# Side-chain substitutions in a minibinder against phosphoglucosamine mutase

The surface covered by the binder comprised an exposed strand, an adjoining acidic loop and a largely nonpolar helix face on phosphoglucosamine mutase from an Armatimonadota bacterium. All structures and outcomes were computed, so every statement about binding is a prediction from a modelled interface, not a measurement.

Target sequence: MRAEEADLGVAFDGDADRAVFVDAAGHVCDGDHTKYLLAADLLDRGLLQPKVVIGTVMSNLGLERALRGIGVQLLRTPVGDRSVIAEMKRTGARVGGEQSGHIIFPDLGLGDGIYTALRVCEAVARTGKSLAELAAPVVKCPQLLFNIAVTNGYDWHSNHRLVQALAEWEERLGDTGRILIRPSGTEPLLRIMVEAQDADTARAAADALAALVP

Starting binder, 70 residues: RRRDDDDDDDDDRWYVALIRFKKKTNFEKVIKDYMEFYKENGFSHGEESIFALAEYLKENGIDFEIEEVD

The two are predicted to dock like this:
């Protein structure tokens, strides 16, 4: 089967817990695209109740905007499948997962890449739309992650210049971006994630914040 | 990690599949059968599970061409 003859391409990790898709034009559809398209399909069928999708703090703003456009709320948890599963159980959400393609369904109670691929194929078949068409509403915002070496026990909340700069950048970005600063749980690192509509803006914010970390 | 969903670690294996299916494919049946198969055999979490899946999908009219990459 030639690539142009296929309805979609999919990549699975070694234990097939994750699935990442490729459309006919070669564009990657990651776990954020997948969460959107499956939620939208369930919504169209009257089966997305409650109207929420569970993601993580790393879930892209493009996903949130696309979901908002169809009346669906994105709820973000800490990174990790345990957090996503717990929130899905608490809320009754029908779709959740990580950007990685680890998508969790209440039918299974866990993530499975093969099940995910079958549900994506089902959505394509039911709608008559291509993977590209189904994923199109998710326009990914640039997301930058900086890991900055810090001393053990560094408390960034006590860095008043950094806290002030964060507040100023958050105000400047408004709903066009977001910033997440958190310590690593296992390494002497401060993690700064900046997500913004424009890559130059995301870079500027990330550079400015990083420069304030001793 | 420099790419959030990139599992391009030096030794990690990935599988790539091209999928083609008929629009009339009964996905309700296929998914139900897969869930039963998964429950009974645990095939969804490894290399053998992926190849067993490819054979099952072919029997149900879904062209599933898979290869190992990395």
């Amino acid at each position: 089967m030639r690539a142009e003859e296929a309805d979609l391409g999919v990549a699975f990790d070694g234990d097939a817990d994750r699935a990442v898709f490729v459309d006919a034009a070669g564009h990657v559809c990651d776990g954020d695209h997948t969460k959107y398209l499956l939620a939208a399909d369930l919504l169209d069928r009257g089966l997305l109740q409650p109207k929420v999708v569970i993601g993580t703090v790393m879930s892209n703003l493009g996903l949130e905007r696309a979901l908002r456009g169809i009346g669906v709320q994105l709820l973000r948890t800490p990174v990790g499948d345990r957090s996503v599963i717990a929130e899905m159980k608490r809320t009754g959400a029908r779709v959740g997962g990580e950007q990685s393609g680890h998508i969790i369904f209440p039918d299974l109670g866990l993530g499975d890449g093969i099940y995910t691929a079958l549900r994506v194929c089902e959505a394509v078949a039911r709608t008559g739309k291509s993977l590209a068409e189904l994923a199109a509403p998710v326009v990914k915002c640039p997301q930058l992650l900086f890991n900055i070496a810090v001393t053990n026990g560094y408390d960034w909340h006590s860095n008043h210049r950094l806290v002030q700069a964060l507040a100023e950048w958050e105000e400047r970005l408004g709903d066009t971006g977001r910033i997440l600063i958190r310590p690593s749980g296992t390494e002497p690192l401060l993690r700064i994630m900046v997500e913004a509509q424009d890559a130059d803006t995301a870079r500027a914010a990330a550079d400015a914040l990083a420069a304030l970390v001793p | 990690r420099r790419r959030d969903d990139d599992d391009d670690d030096d030794d990690d294996r990935w599988y790539v599949a091209l999928i083609r299916f008929k629009k009339k494919t009964n996905f309700e049946k296929v998914i139900k059968d897969y869930m039963e198969f998964y429950k009974e055999n645990g095939f969804s979490h490894g290399e053998e599970s992926i190849f067993a899946l490819a054979e099952y999908l072919k029997e149900n009219g879904i062209d599933f061409e898979i290869e190992e990459v990395d």

The binder's first strand paired with the target's strand and loop between Asp7 and Gly14, while its first helix lay against the target helix spanning Ile114 to Ala125. Each mutant was made from the best design so far and compared with it.

## The binder's loops

Glycine in place of the binder's Asp63 seemed to do nothing to predicted binding. Both residues only grazed the target's Met1, so removing the carboxylate gave up little. The substitution was not kept.

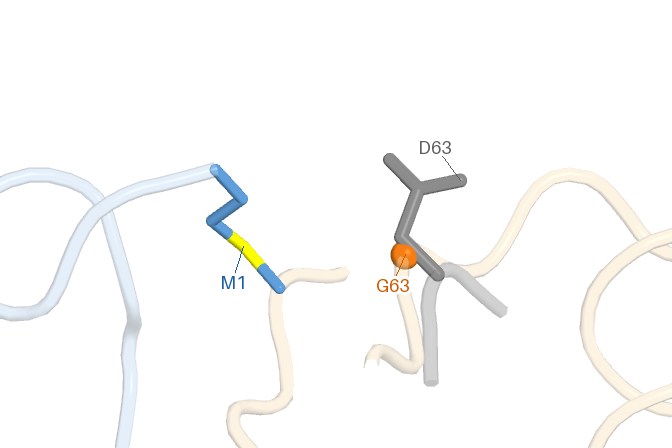
Glycine in place of Asp63 near target Met1, with the old side chain in gray, the new residue in orange and target residues in blue. Dashes in these pictures mark polar contacts in a single prediction; some don't hold up in repeat predictions, and the text doesn't count them.

With arginine in place of His45, the binder was predicted to hold the target about as tightly as before. Histidine had hydrogen-bonded to the backbone of target Asp15, whereas arginine formed a salt bridge with target Asp17. One polar contact apparently offset the other, and histidine stayed.

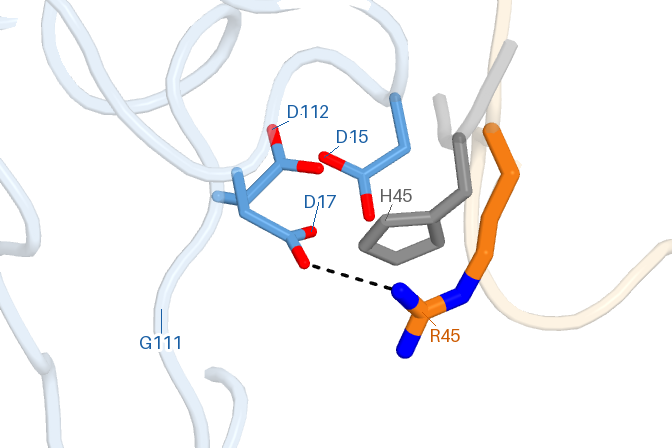
Arginine in place of His45, shown with target Asp15, Asp17 and Asp112.

## The paired strand and the target helix

For the mutant with glutamine in place of Phe21, binding was expected to be weaker. The phenyl ring had packed against target Asp7, Cys121, Val124 and Ala125. Glutamine preserved the backbone hydrogen bond to Asp7 and added a hydrogen bond to the backbone of Cys121, but lost the packing. An amide was probably a poor exchange for nonpolar contact here, and it was discarded.

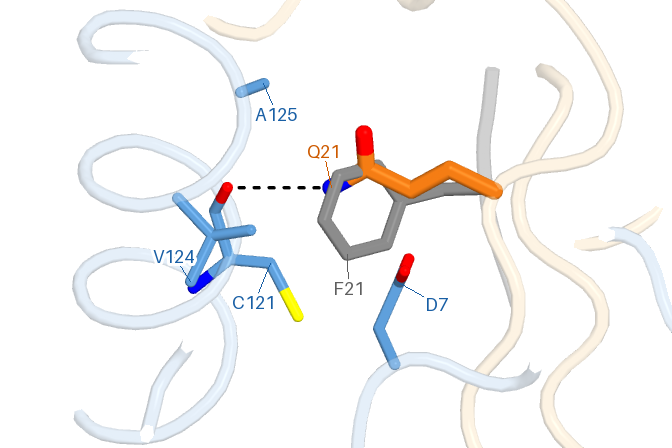
Glutamine in place of Phe21, shown with target Asp7, Cys121, Val124 and Ala125.

Leucine in place of Ile31, together with glutamine in place of Glu65, left predicted affinity about unchanged. Leucine still covered target Tyr115, Leu118 and Arg119, giving up only Glu122. Glutamine, like glutamate, rested on target Met1 and hydrogen-bonded to its backbone, an interaction that needs no charge. Neither conservative substitution was retained.

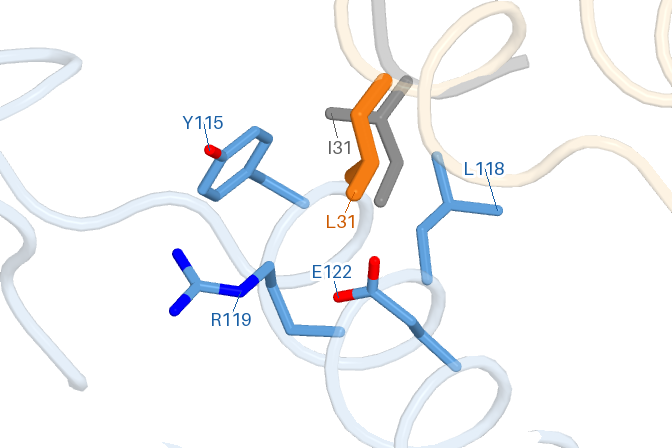
Leucine in place of Ile31, shown with target Tyr115, Leu118, Arg119 and Glu122.

Leucine in place of Asp5 and lysine in place of Phe21 together seemed to hurt predicted binding badly. Binder position 5 had no lasting target contact in either form. Lysine kept the backbone bond to target Asp7 but none of the ring's packing, and the binder's Ile19 lost contact with target Val10. A charge beside the nonpolar patch was the likelier cause, though it was not tested alone. Both were dropped.

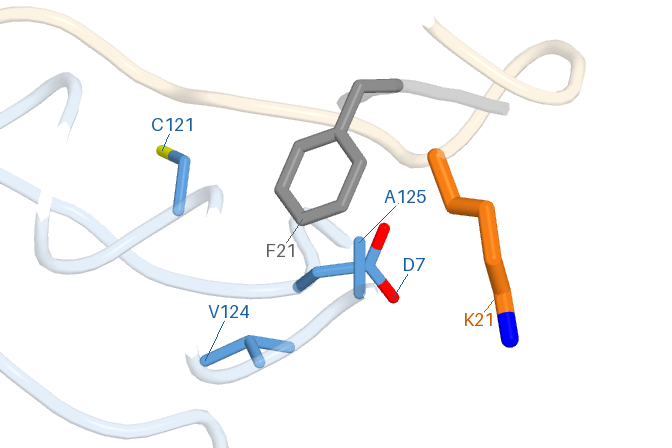
Lysine in place of Phe21, shown with target Asp7, Cys121, Val124 and Ala125.

## The acidic loops and the helix face

With leucine in place of Phe21 and arginine in place of His45, the binder was predicted to bind much like the best design so far. Leucine retained packing on target Cys121 and Val124, suggesting that a smaller nonpolar group could do much of the ring's work. Arginine bonded to the backbone of target Asp15 and formed salt bridges with Asp17 and Asp112. Despite these additions, the starting design remained in place.

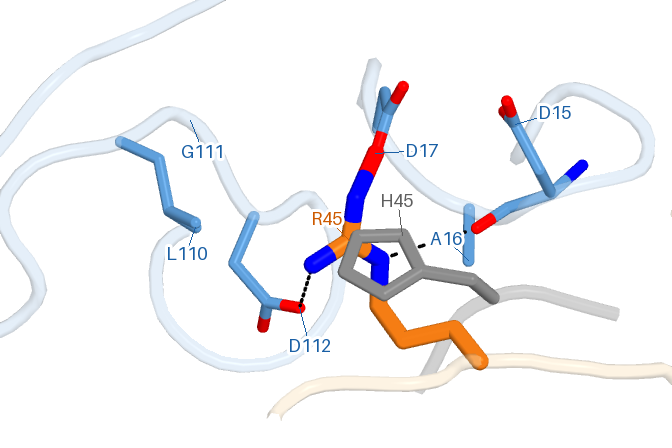
Arginine in place of His45, shown with target Asp15, Asp17 and Asp112.

For the mutant with arginine in place of Ser49, binding was expected to be stronger. Serine, in the binder's second helix, had made no persistent target contact. Arginine reached the backbone of target Asp15 and Ala16 with hydrogen bonds and formed a salt bridge with Asp112, while the binder's Ile50 gained packing on target Phe12 and Ile114. The benefit plausibly came from linking two acidic target loops from a previously unused position, since charge at position 45 had brought no clear gain. This mutant became the best design so far.

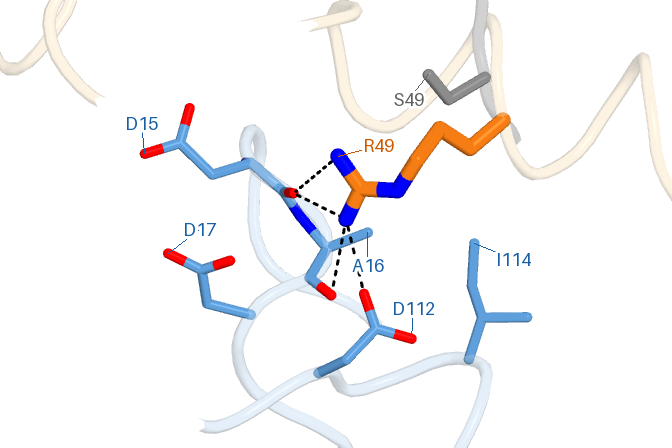
Arginine in place of Ser49, shown with target Asp15, Ala16 and Asp112.

Leucine in place of Phe27, combined with phenylalanine in place of Tyr38, reduced predicted affinity. Leucine still touched target Cys121 and Glu122 but no longer Ala125, which the binder's Phe21 also lost. Phenylalanine at position 38 kept target Leu108 and Leu110 but not Asp112. Thinner coverage of the target helix may have mattered, but the two effects could not be separated, and neither substitution was kept.

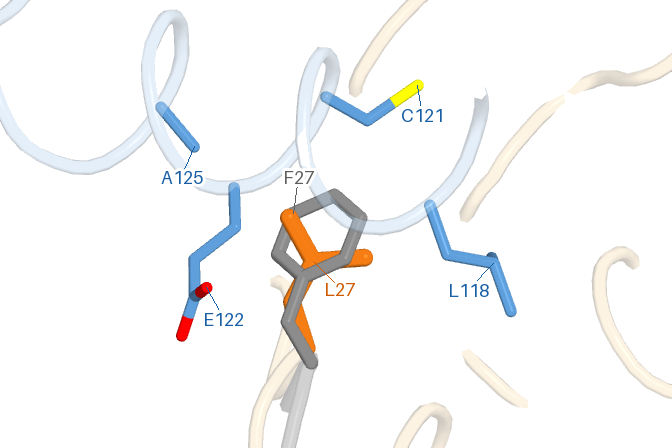
Leucine in place of Phe27, shown with target Cys121, Glu122 and Ala125.

Tyrosine in place of both Ile19 and Phe21 seemed to be very damaging to predicted binding. Tyr19 kept its contacts with target Leu8 and Cys121 but lost Val10 and the backbone pairing with Asp7. Tyr21 touched only Ala125 and also lost its backbone bond to Asp7. The two larger side chains probably did not fit together without prying the strands apart, and the pair was rejected.

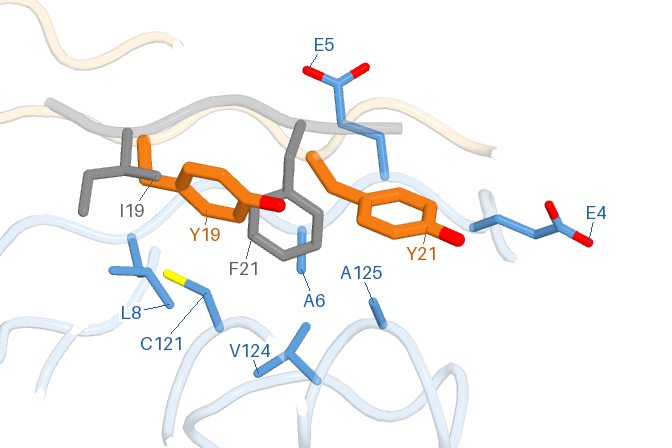
Tyrosine in place of Ile19 and Phe21, shown with target Leu8, Cys121, Val124 and Ala125.

## The margins of the interface

With serine in place of Met35, the binder was predicted to hold the target more loosely. Methionine had extended from the first helix to target Asp107, Leu108 and Tyr115, whereas serine only brushed the latter two. The short polar side chain presumably left this patch uncovered, so methionine was retained.

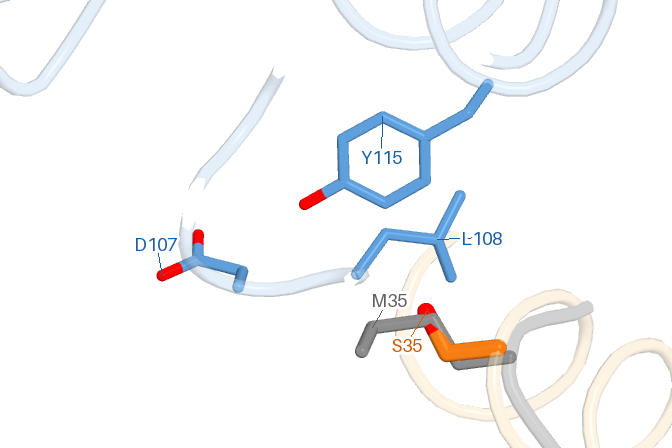
Serine in place of Met35, shown with target Asp107, Leu108 and Tyr115.

For the mutant with leucine in place of Arg13, weaker binding was expected. Both residues made the same backbone hydrogen bond from a binder loop to target Gly14, so the local contacts did not explain the result. Farther away, the binder's Leu18, Met35 and Tyr38 lost some packing. Arginine stayed.

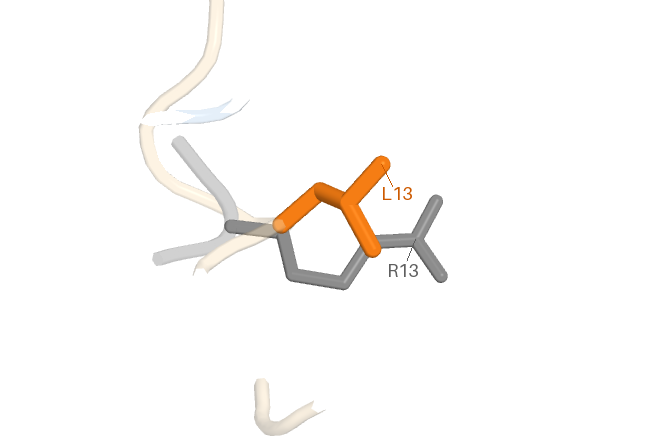
Leucine in place of Arg13, with no target residue close enough to be drawn.

Valine in place of Tyr38, together with leucine in place of Ile50, raised predicted affinity. Tyrosine had packed on target Leu108, Leu110 and Asp112, whereas valine made no sustained contact. Leucine only skimmed target Ile114, where isoleucine had packed on both Ile114 and Phe12. These losses did not explain the gain, and neither substitution could be credited alone. Both were carried forward with Arg49 as the best design so far.

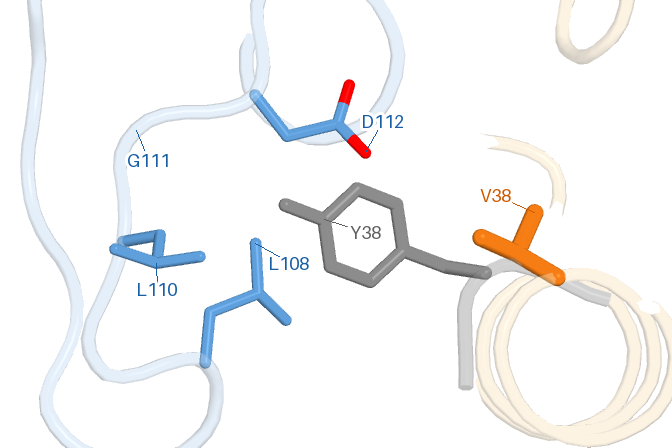
Valine in place of Tyr38, shown with target Leu108, Leu110 and Asp112.

Alanine in place of Gly46 seemed to hurt predicted binding. Glycine, in the binder's second helix, had lightly touched target Gly14, Asp15, Ala16 and Ile114. Alanine packed on Asp15 and Ala16 and made a backbone hydrogen bond with Gly14, but the binder's Tyr15 lost its packing on target Phe12, as did Leu53 on target Leu118. Even a methyl group may have shifted this close approach, and glycine was kept.

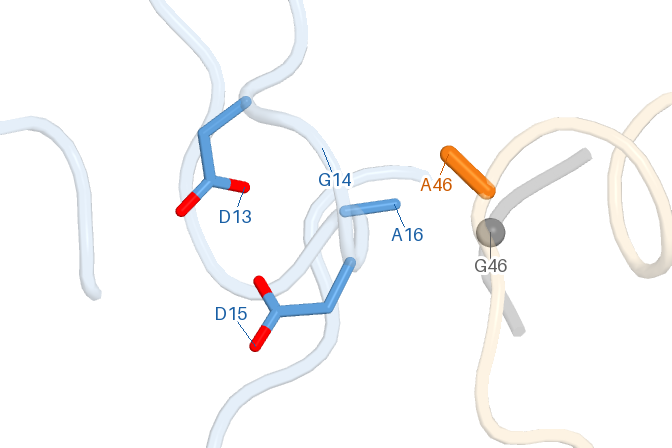
Alanine in place of Gly46, shown with target Gly14, Asp15 and Ala16.

## The nonpolar face of the target helix

With leucine in place of Phe21 and lysine in place of Ile31, the binder was predicted to bind far more loosely. Leucine packed on target Cys121, Val124 and Ala125 and had been tolerated in an earlier mutant, which pointed to lysine as the likelier cause. Lysine formed a salt bridge with target Glu122, but lost isoleucine's packing on Leu118 and Arg119 and brought positive charge near the target's Arg45 and Arg119. The pair was discarded.

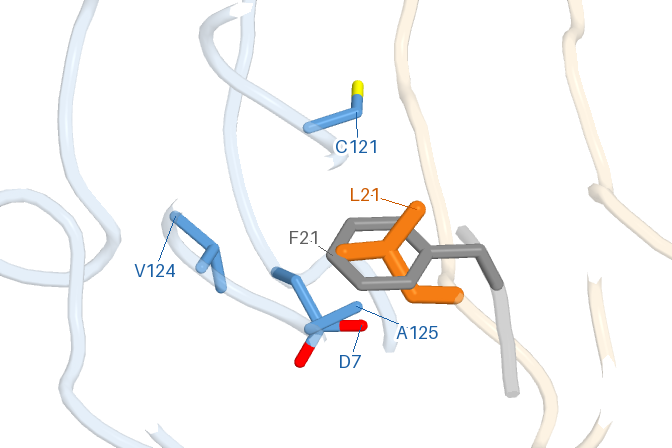
Leucine in place of Phe21, shown with target Asp7, Cys121, Val124 and Ala125.

For the mutant with tryptophan in place of Phe21, binding was expected to be much weaker. Tryptophan contacted the same target residues, Asp7, Cys121, Val124 and Ala125, so its own contacts did not account for the drop. Along the strand, however, the binder's Trp14 lost packing on target Val20, and Tyr15 on Phe12 and Gly14. The larger ring may have disturbed how the strand lay, and phenylalanine remained.

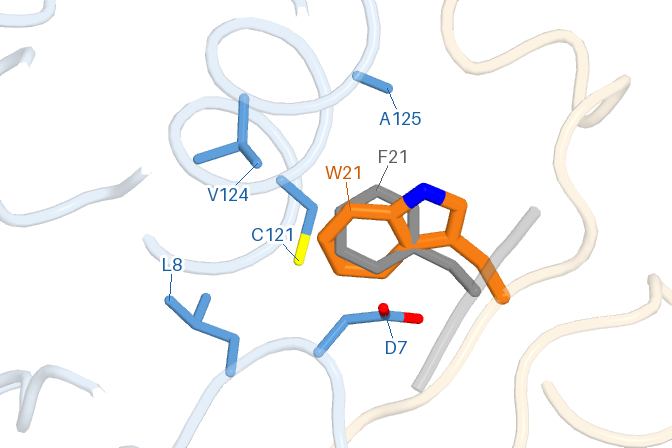
Tryptophan in place of Phe21, shown with target Asp7, Cys121, Val124 and Ala125.

## What the predictions favored

The best design overall carried valine in place of Tyr38, arginine in place of Ser49 and leucine in place of Ile50. Its modelled interface was assigned high confidence, and it was predicted to bind far better than the starting design.

Final binder: RRRDDDDDDDDDRWYVALIRFKKKTNFEKVIKDYMEFVKENGFSHGEERLFALAEYLKENGIDFEIEEVD

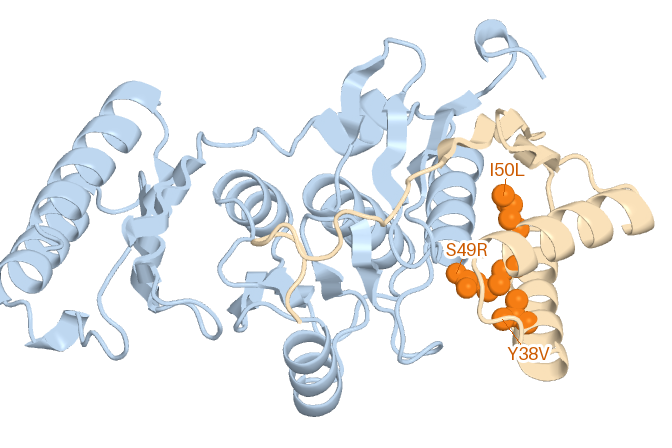
The final complex, with the target in pale blue, the binder in pale orange and side chains that differ from the start as orange spheres.

The predictions favored a binder strand paired with the target from Asp7 to Gly14, with Ile19 and a medium-sized nonpolar residue at position 21 facing the target helix. Phenylalanine suited position 21, and leucine was tolerated in one pairing. Mutants with polar, charged or larger side chains there all fared worse.

Along the target helix, the favored binder residues were Phe27, a branched aliphatic residue at position 31 and a long nonpolar one at 35, with Tyr34 hydrogen-bonding to target Asp112. At the acidic loops, the models preferred arginine at binder position 49, glycine at 46 and the original Arg13, while Val38 and Leu50 were supported only as a pair. They argued against positive charge near target Arg119, added bulk where the chains lay close, and trading nonpolar packing for a hydrogen bond or salt bridge.